Editing a nanobody against the Legionellales UPF0250 protein NCTC12239_01719

The target, the UPF0250 protein NCTC12239_01719, has this sequence: MTKKSIIEFPCDFPVKIIGINSDVFLEEIRIIVNQHFPDFNHDNLTHKLSEKSSYLAITVTVCAINQEMLDSFYQDLTKHPDVKMVL

The starting binder is a 124-residue nanobody: EVQLVESGGGLVQPGGSLRLSCAASGFSFFDLYPIGWVRRAPGKGEELVARILPVFDITSYADSVKGRFTISADISKNTAYLQMNSLRVEDTAVYYCAKARGFGGSDDPGSYYWGQGTLVTVSS

This is the structural model for those sequences.
Amino acid sequence: MTKKSIIEFPCDFPVKIIGINSDVFLEEIRIIVNQHFPDFNHDNLTHKLSEKSSYLAITVTVCAINQEMLDSFYQDLTKHPDVKMVL
Amino acid sequence: EVQLVESGGGLVQPGGSLRLSCAASGFSFFDLYPIGWVRRAPGKGEELVARILPVFDITSYADSVKGRFTISADISKNTAYLQMNSLRVEDTAVYYCAKARGFGGSDDPGSYYWGQGTLVTVSS
């Protein structure tokens, strides 16, 4: 599935973050989300463990006001050593 | 060594169905490698028509096949499937099972290792 539609801002944009399931991974991702989206409601974060609990998939829907905000968020997520995919 | 062995291609009439299989070895479906199906038809470029991340059952499809094709995986058998329904003449192509070179997802067929391919012909 392609996500290449023209984005109209502000928009609610779903982001999936997949990484190593360490004891601190979820909290570290929550910190990054809050740094980029200070008004984010953390009740709107969901997550799922892989079958062998080796990986965690985190889904957040963020309100982005422009493309720069999304790009900055993605850049910080991909810098995290335990993040393996951002969809 | 990564091996991808496709099967299930053949000749089918428009509106018909086929199910392709891809037996994979050399890597685990419990890991974060997307598996997909790329097709190549004469006079057209390569198209990634479907992709799955088996460990989380996360799927995506090209617009040209949405609603008609379904990708799935059996993690215990290390095997991926493409159920192709409502087939059209324009679906005629060689279909390649493909494994992403890294953990990241991509729509670029060049970021995948390809199998040998199985021919699908849709014709009256």

The site is a set of target strands carrying the largely hydrophobic residues Ile18, Leu49, Tyr55, Leu56, Ala57, Met85 and Leu87, along with Lys16, Lys48 and Lys84. A polar loop adds Ser50, Glu51 and Lys52. The nanobody meets this surface with all three binding loops, using Phe30, Asp31 and Leu32 in CDR1, Leu53, Phe56 and Ile58 in CDR2, and Phe103 in CDR3. Its Asp31 forms a hydrogen bond with target Tyr55, and the other contacts are packing.

Numbering runs sequentially along each chain and follows no antibody scheme. All structures and effects on binding are computed predictions, not measurements. Each variant is made from the best design so far and compared with it.

1. L53R/I58V edits two CDR2 residues: Leu53, which rests on target Met85, and Ile58, which rests on target Leu87. In the prediction, the pair seems to hurt binding badly. The variant has no reliable placement on the target, so there are no new contacts to read. A charge beside methionine and a shorter side chain beside leucine could each spoil the hydrophobic fit.

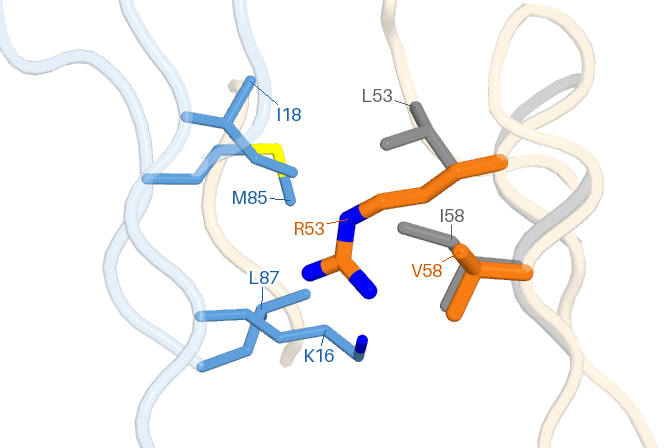
L53R/I58V laid onto the earlier design's pose, with old side chains in gray, new ones in orange, and target Lys16, Ile18, Met85 and Leu87 in blue. The close-ups each come from a single predicted structure, whose polar contacts are dashed; the description keeps to bonds found in a majority of the models.

2. V55M/I58R lengthens CDR2 Val55, which only grazes target Ser50, and puts arginine where Ile58 meets target Leu87. Predicted affinity falls sharply, and the binding geometry becomes uncertain. Arginine is costly to bury against leucine, which makes it the likelier cause, though the methionine may contribute.

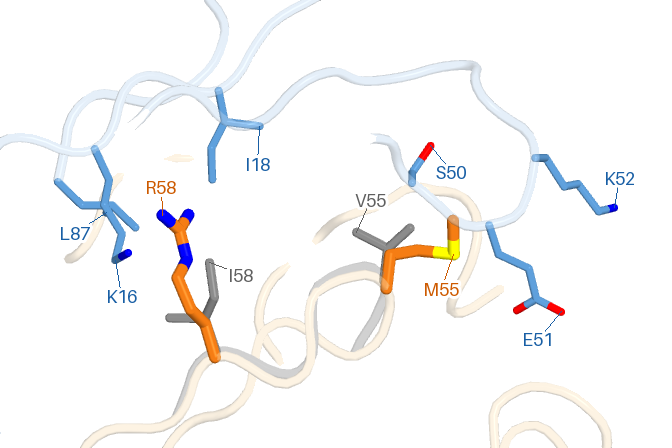
V55M/I58R laid onto the earlier design's pose, near target Ser50, Glu51, Lys52 and Leu87.

3. F30L/V55D replaces the Phe30 ring, which lies against target Glu51 and Lys52, and puts an acid in place of Val55 beside target Ser50. The computed verdict is weaker binding, with no dependable model of the complex. Leucine may cover the long side chains of the target loop less well than a flat ring, or aspartate may sit poorly near Glu51.

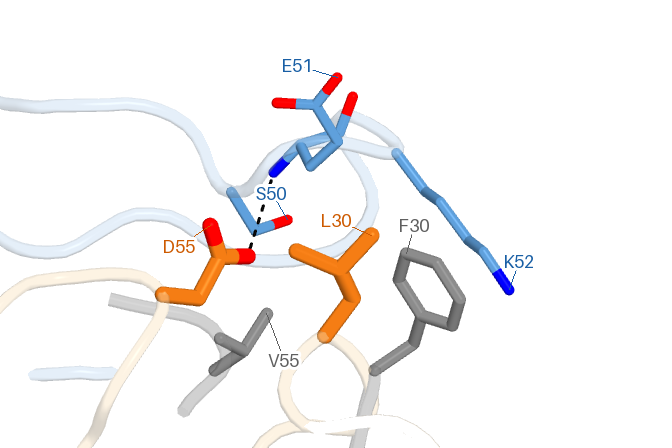
F30L/V55D beside target Ser50, Glu51 and Lys52.

4. L32Y/G104L enlarges Leu32, which nestles among target Ile18, Tyr55 and Lys84, and CDR3 Gly104, which just reaches target Met85. Modelled binding is severely impaired, and the nanobody finds no convincing position. Tyrosine may be too large for the space that leucine fills, while losing the glycine could also restrict the shape of CDR3.

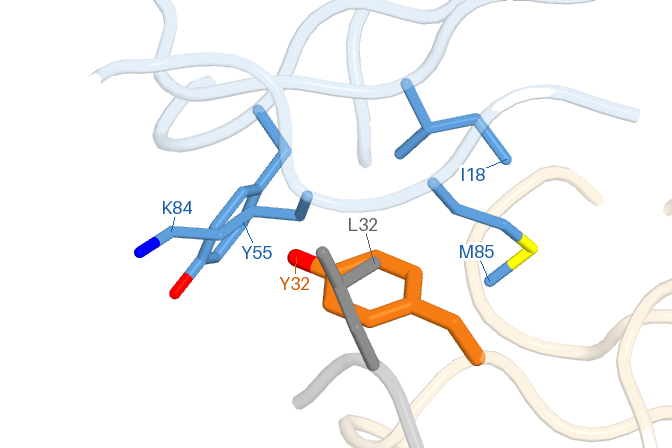
L32Y among target Ile18, Tyr55, Lys84 and Met85.

5. L32I/L53I swaps two leucines for their isomer, one against target Ile18, Tyr55 and Lys84 and the other against target Met85. Per the model, binding moves neither up nor down. Ile32 keeps those neighbors and adds Met85, and Ile53 stays on Met85. Both positions appear to accept different branching when size and hydrophobicity are kept. The starting design remains the best so far.

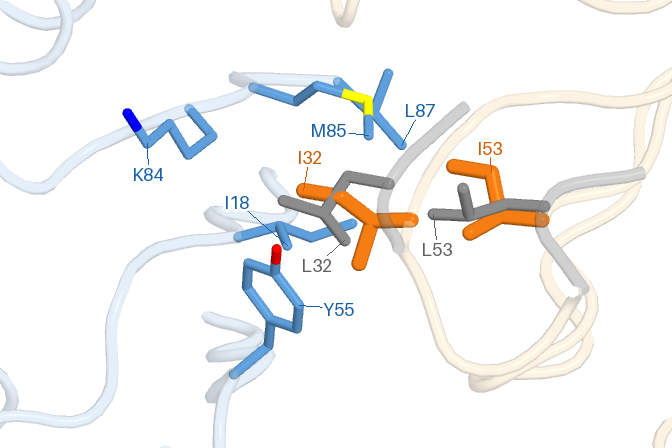
L32I/L53I with target Ile18, Tyr55, Lys84, Met85 and Leu87.

6. V55T/F56R changes Val55, at the edge of target Ser50, and Phe56, which is bedded against target Ile18, Lys48, Leu49, Ser50, Tyr55, Leu56 and Ala57. These edits seem to do great harm to predicted binding, and no trustworthy arrangement emerges. Threonine is close to valine in shape, so suspicion falls on the arginine, which removes a well-surrounded ring and brings positive charge near target Lys48.

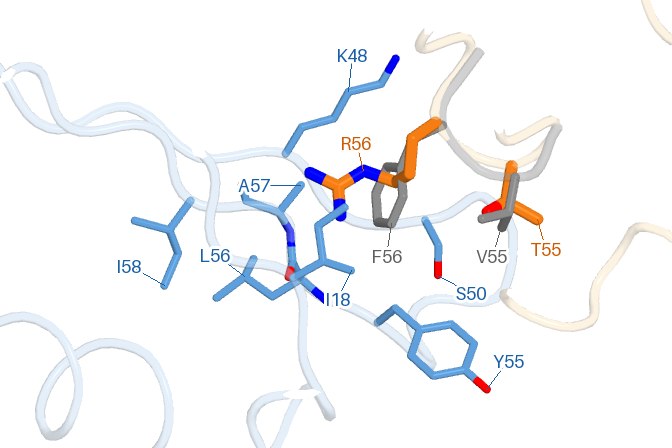
V55T/F56R laid onto the earlier design's pose, with target Ile18, Lys48, Ser50, Tyr55, Leu56 and Ala57.

7. I58A/D107P trims Ile58, the partner of target Leu87, and puts proline at CDR3 Asp107, which has no lasting contact with the target. Affinity is expected to drop steeply. The complex cannot be modelled with confidence. Alanine probably leaves a gap beside Leu87, but proline could also distort CDR3 without touching the target.

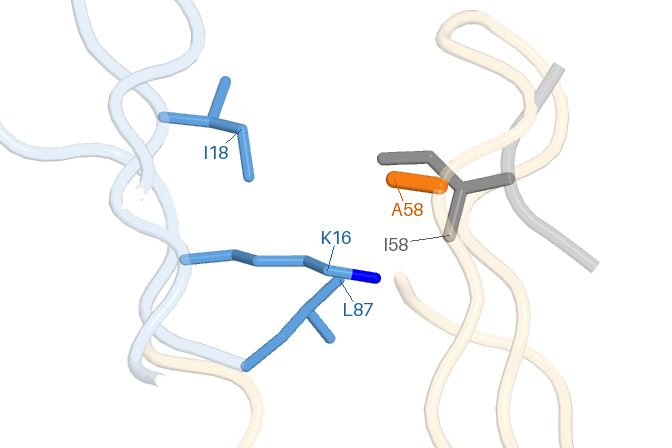
I58A with target Lys16, Ile18 and Leu87.

8. I58M/F103E/G104L alters Ile58 on target Leu87, Phe103 on target Lys84, and Gly104 at the fringe of target Met85. The computed verdict is a large impairment, with no well-defined way of docking. Glutamate might in principle pair with Lys84, but any such benefit does not save this combination. Both the leucine at 104 and the loss of Ile58 also occur in earlier poor variants, so the blame cannot be divided.

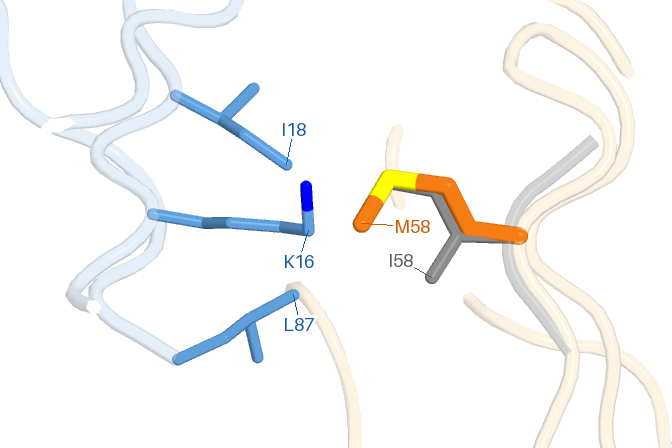
I58M laid onto the earlier design's pose, with target Lys16, Ile18 and Leu87.

9. I58A/D107P/G110D again shortens Ile58 beside target Leu87 and replaces Asp107, now adding an acid at CDR3 Gly110. Neither CDR3 residue touches the target consistently. Predicted binding is heavily impaired, and the placement is again unreliable. The added aspartate evidently does not make up for the other two edits.

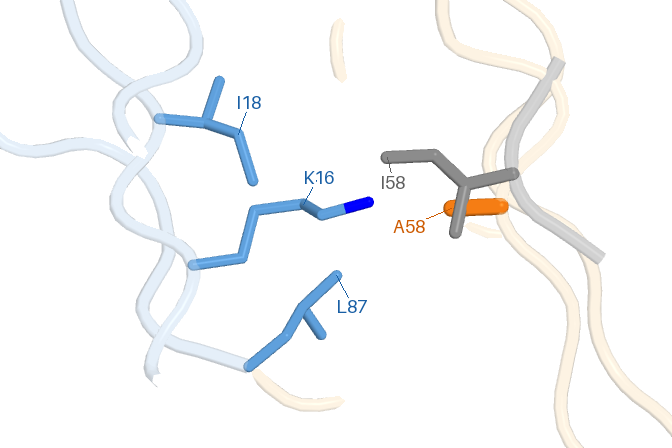
I58A in this variant, with target Lys16, Ile18 and Leu87.

10. F30Y/P34W adds a hydroxyl to the ring lying on target Glu51 and Lys52, and replaces CDR1 Pro34, which only brushes target Met85. Per the model, binding moves upward, and this becomes the best design so far. Tyr30 keeps the same partners, while Trp34 spreads over target Met85 and Leu87. The broad indole probably helps by covering hydrophobic surface that proline hardly reached, although neither edit is tested alone.

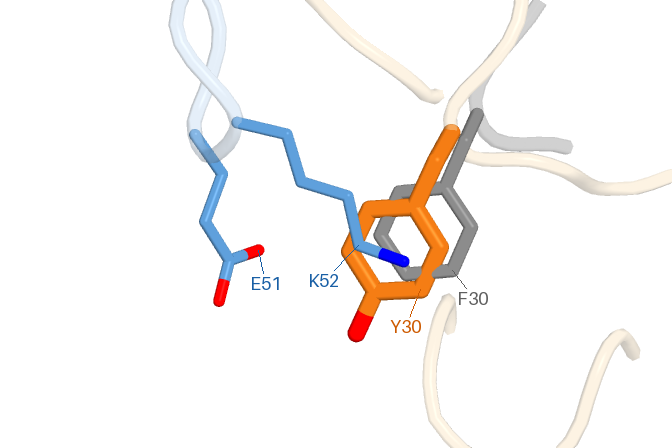
F30Y against target Glu51 and Lys52.

11. Y33N/F103L changes CDR1 Tyr33, which makes no stable target contact, and Phe103, which leans on target Lys84. The pair seems to help predicted binding, and both edits are carried forward. Asn33 also stays clear of the target, whereas Leu103 reaches Met85 as well as Lys84. Leucine may settle between them more easily than a rigid ring, or Asn33 may act indirectly through the shape of CDR1.

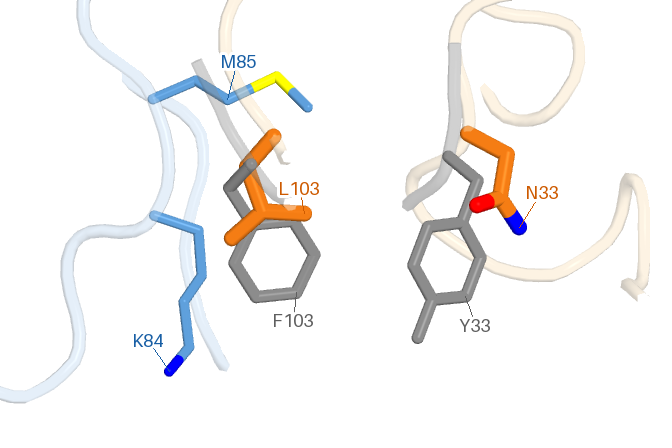
Y33N/F103L with target Lys84 and Met85.

12. Y30T/L53F removes the ring lying on target Glu51 and Lys52, and introduces one where Leu53 meets target Met85. Affinity is predicted to decrease, so the edits are dropped. Thr30 only skims target Lys52 and Tyr55. Phe53 contacts target Ile18 and Met85, but binder Leu32 loses both of these, and binder Leu103 loses target Lys84. The larger residue at 53 may crowd its neighbors, and threonine looks too short to cover the target loop.

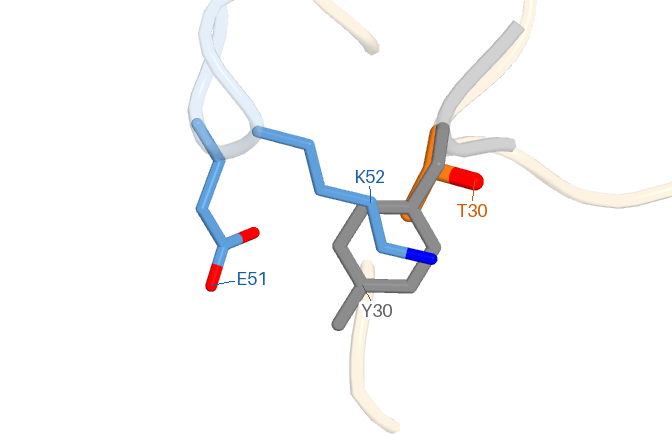
Y30T beside target Glu51 and Lys52.

13. V55T/L103D makes two residues polar: Val55, just touching target Ser50, and Leu103, against target Lys84 and Met85. The computed verdict is essentially no change, and the variant is not kept. Thr55 grazes target Ser50 and Tyr55, and Asp103 retains only light contact with Lys84 and Met85. Close packing at 103 therefore looks dispensable, although attraction to the lysine may offset its loss.

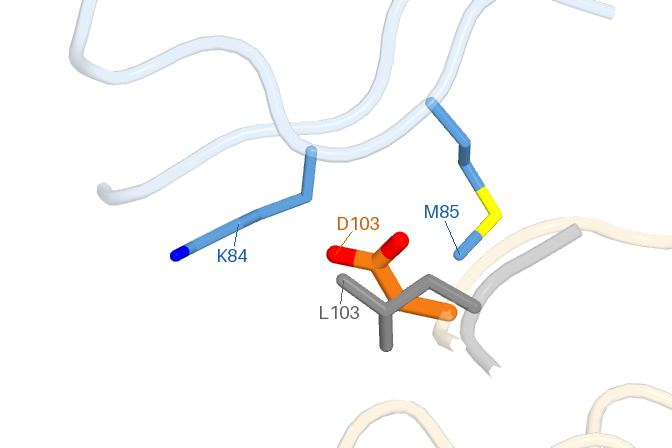
L103D beside target Lys84 and Met85.

14. G104T/D107T/G110S edits three CDR3 residues, none of which holds a steady target contact in the best design so far. Modelled binding is about preserved, and the edits are left behind. The new side chains do not engage the target either. Binder Leu32 loses target Met85 and binder Leu103 loses target Lys84, which suggests that those particular contacts count for little.

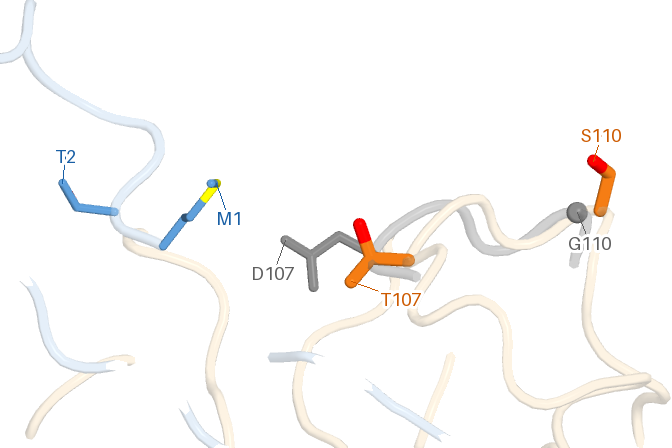
D107T/G110S, with target Met1 and Thr2.

15. V55N/F56L replaces Val55 beside target Ser50 and shrinks Phe56, whose ring sits among target Ile18, Lys48 to Ser50, and Tyr55 to Ala57. Per the model, binding moves far downward. Asn55 presses on target Ser50 and hydrogen-bonds to the Glu51 backbone through both its main chain and its side chain, and binder Ile75 gains contact with Glu51. Binder Leu56 keeps target Ile18, Ser50 and Ala57 and makes a backbone hydrogen bond to Lys48, but gives up Leu49, Tyr55 and the target's own Leu56. The new hydrogen bonds apparently cannot repay the lost aromatic packing, perhaps because they largely replace bonds to water.

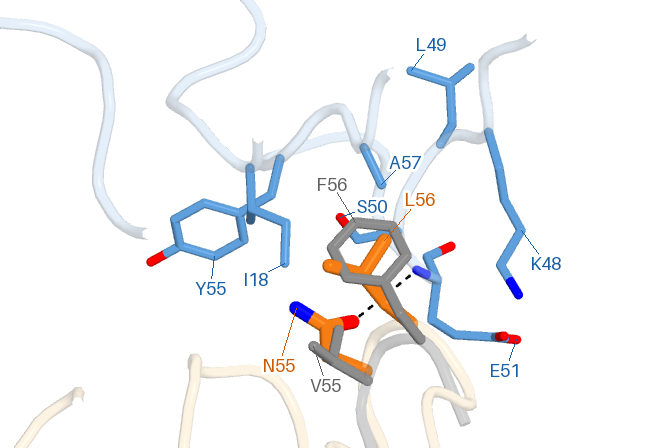
V55N/F56L with target Ile18, Lys48, Leu49, Ser50, Glu51, Tyr55 and Ala57.

16. Y30H/V55A/G110S changes Tyr30 on target Glu51 and Lys52, Val55 at the margin of target Ser50, and Gly110, which has no regular target contact. The combination seems to help predicted binding and is kept. His30 still lies against both loop residues and adds a hydrogen bond to Glu51. Ala55 only brushes Ser50, and Ser110 stays off the target. Histidine offers both a flat face and a hydrogen-bond donor, making it a plausible source of the gain, though its effect is not isolated.

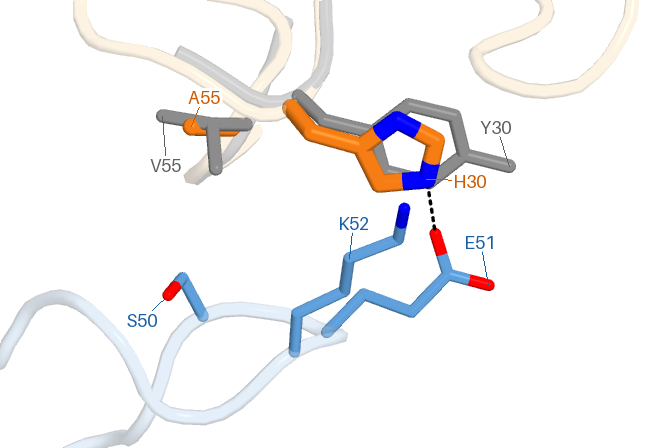
Y30H/V55A beside target Ser50, Glu51 and Lys52.

The best design overall carries F30H/Y33N/P34W/V55A/F103L/G110S. It is predicted to bind far better than the starting design, with a confidently modelled interface.

Its sequence is: EVQLVESGGGLVQPGGSLRLSCAASGFSFHDLNWIGWVRRAPGKGEELVARILPAFDITSYADSVKGRFTISADISKNTAYLQMNSLRVEDTAVYYCAKARGLGGSDDPSSYYWGQGTLVTVSS

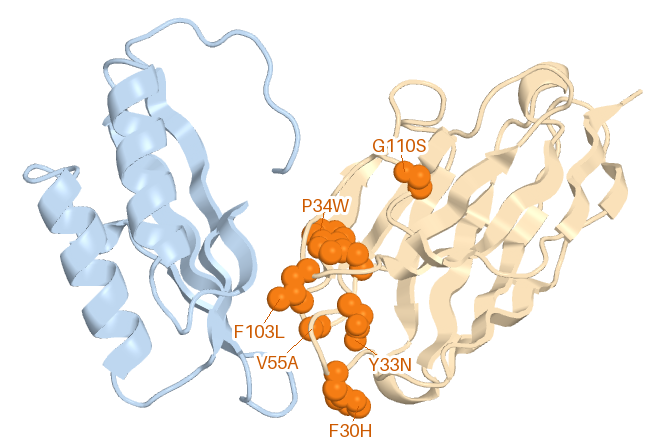
The whole final complex, with the target in pale blue, the binder in pale orange, and side chains that differ from the start as orange spheres.

The predictions favor a binder that covers the target's strands with closely fitted hydrophobic side chains. Binder Phe56 has the broadest contacts, and both variants that replace it fare far worse. So does every variant that replaces binder Ile58, which ends up against target Lys16 and Leu87. Binder positions 32 and 53 suit leucine or isoleucine, and tryptophan at 34 extends the cover over target Met85 and Leu87.

Hydrogen bonds appear useful where packing is kept. Binder position 30 favors a ring against target Glu51 and Lys52, with histidine also bonding to the glutamate, and binder Asp31 retains its bond to target Tyr55. Other binder positions are more forgiving: 55 accepts alanine, valine or threonine, and 103 carries leucine but tolerates aspartate.

Since the edits always come in groups, these preferences are inferences. Within that limit, the predictions argue against arginine in the hydrophobic contacts of CDR2, bulky rings at 32 or 53, a short side chain at 30 or 58, and trading the Phe56 ring for extra hydrogen bonds.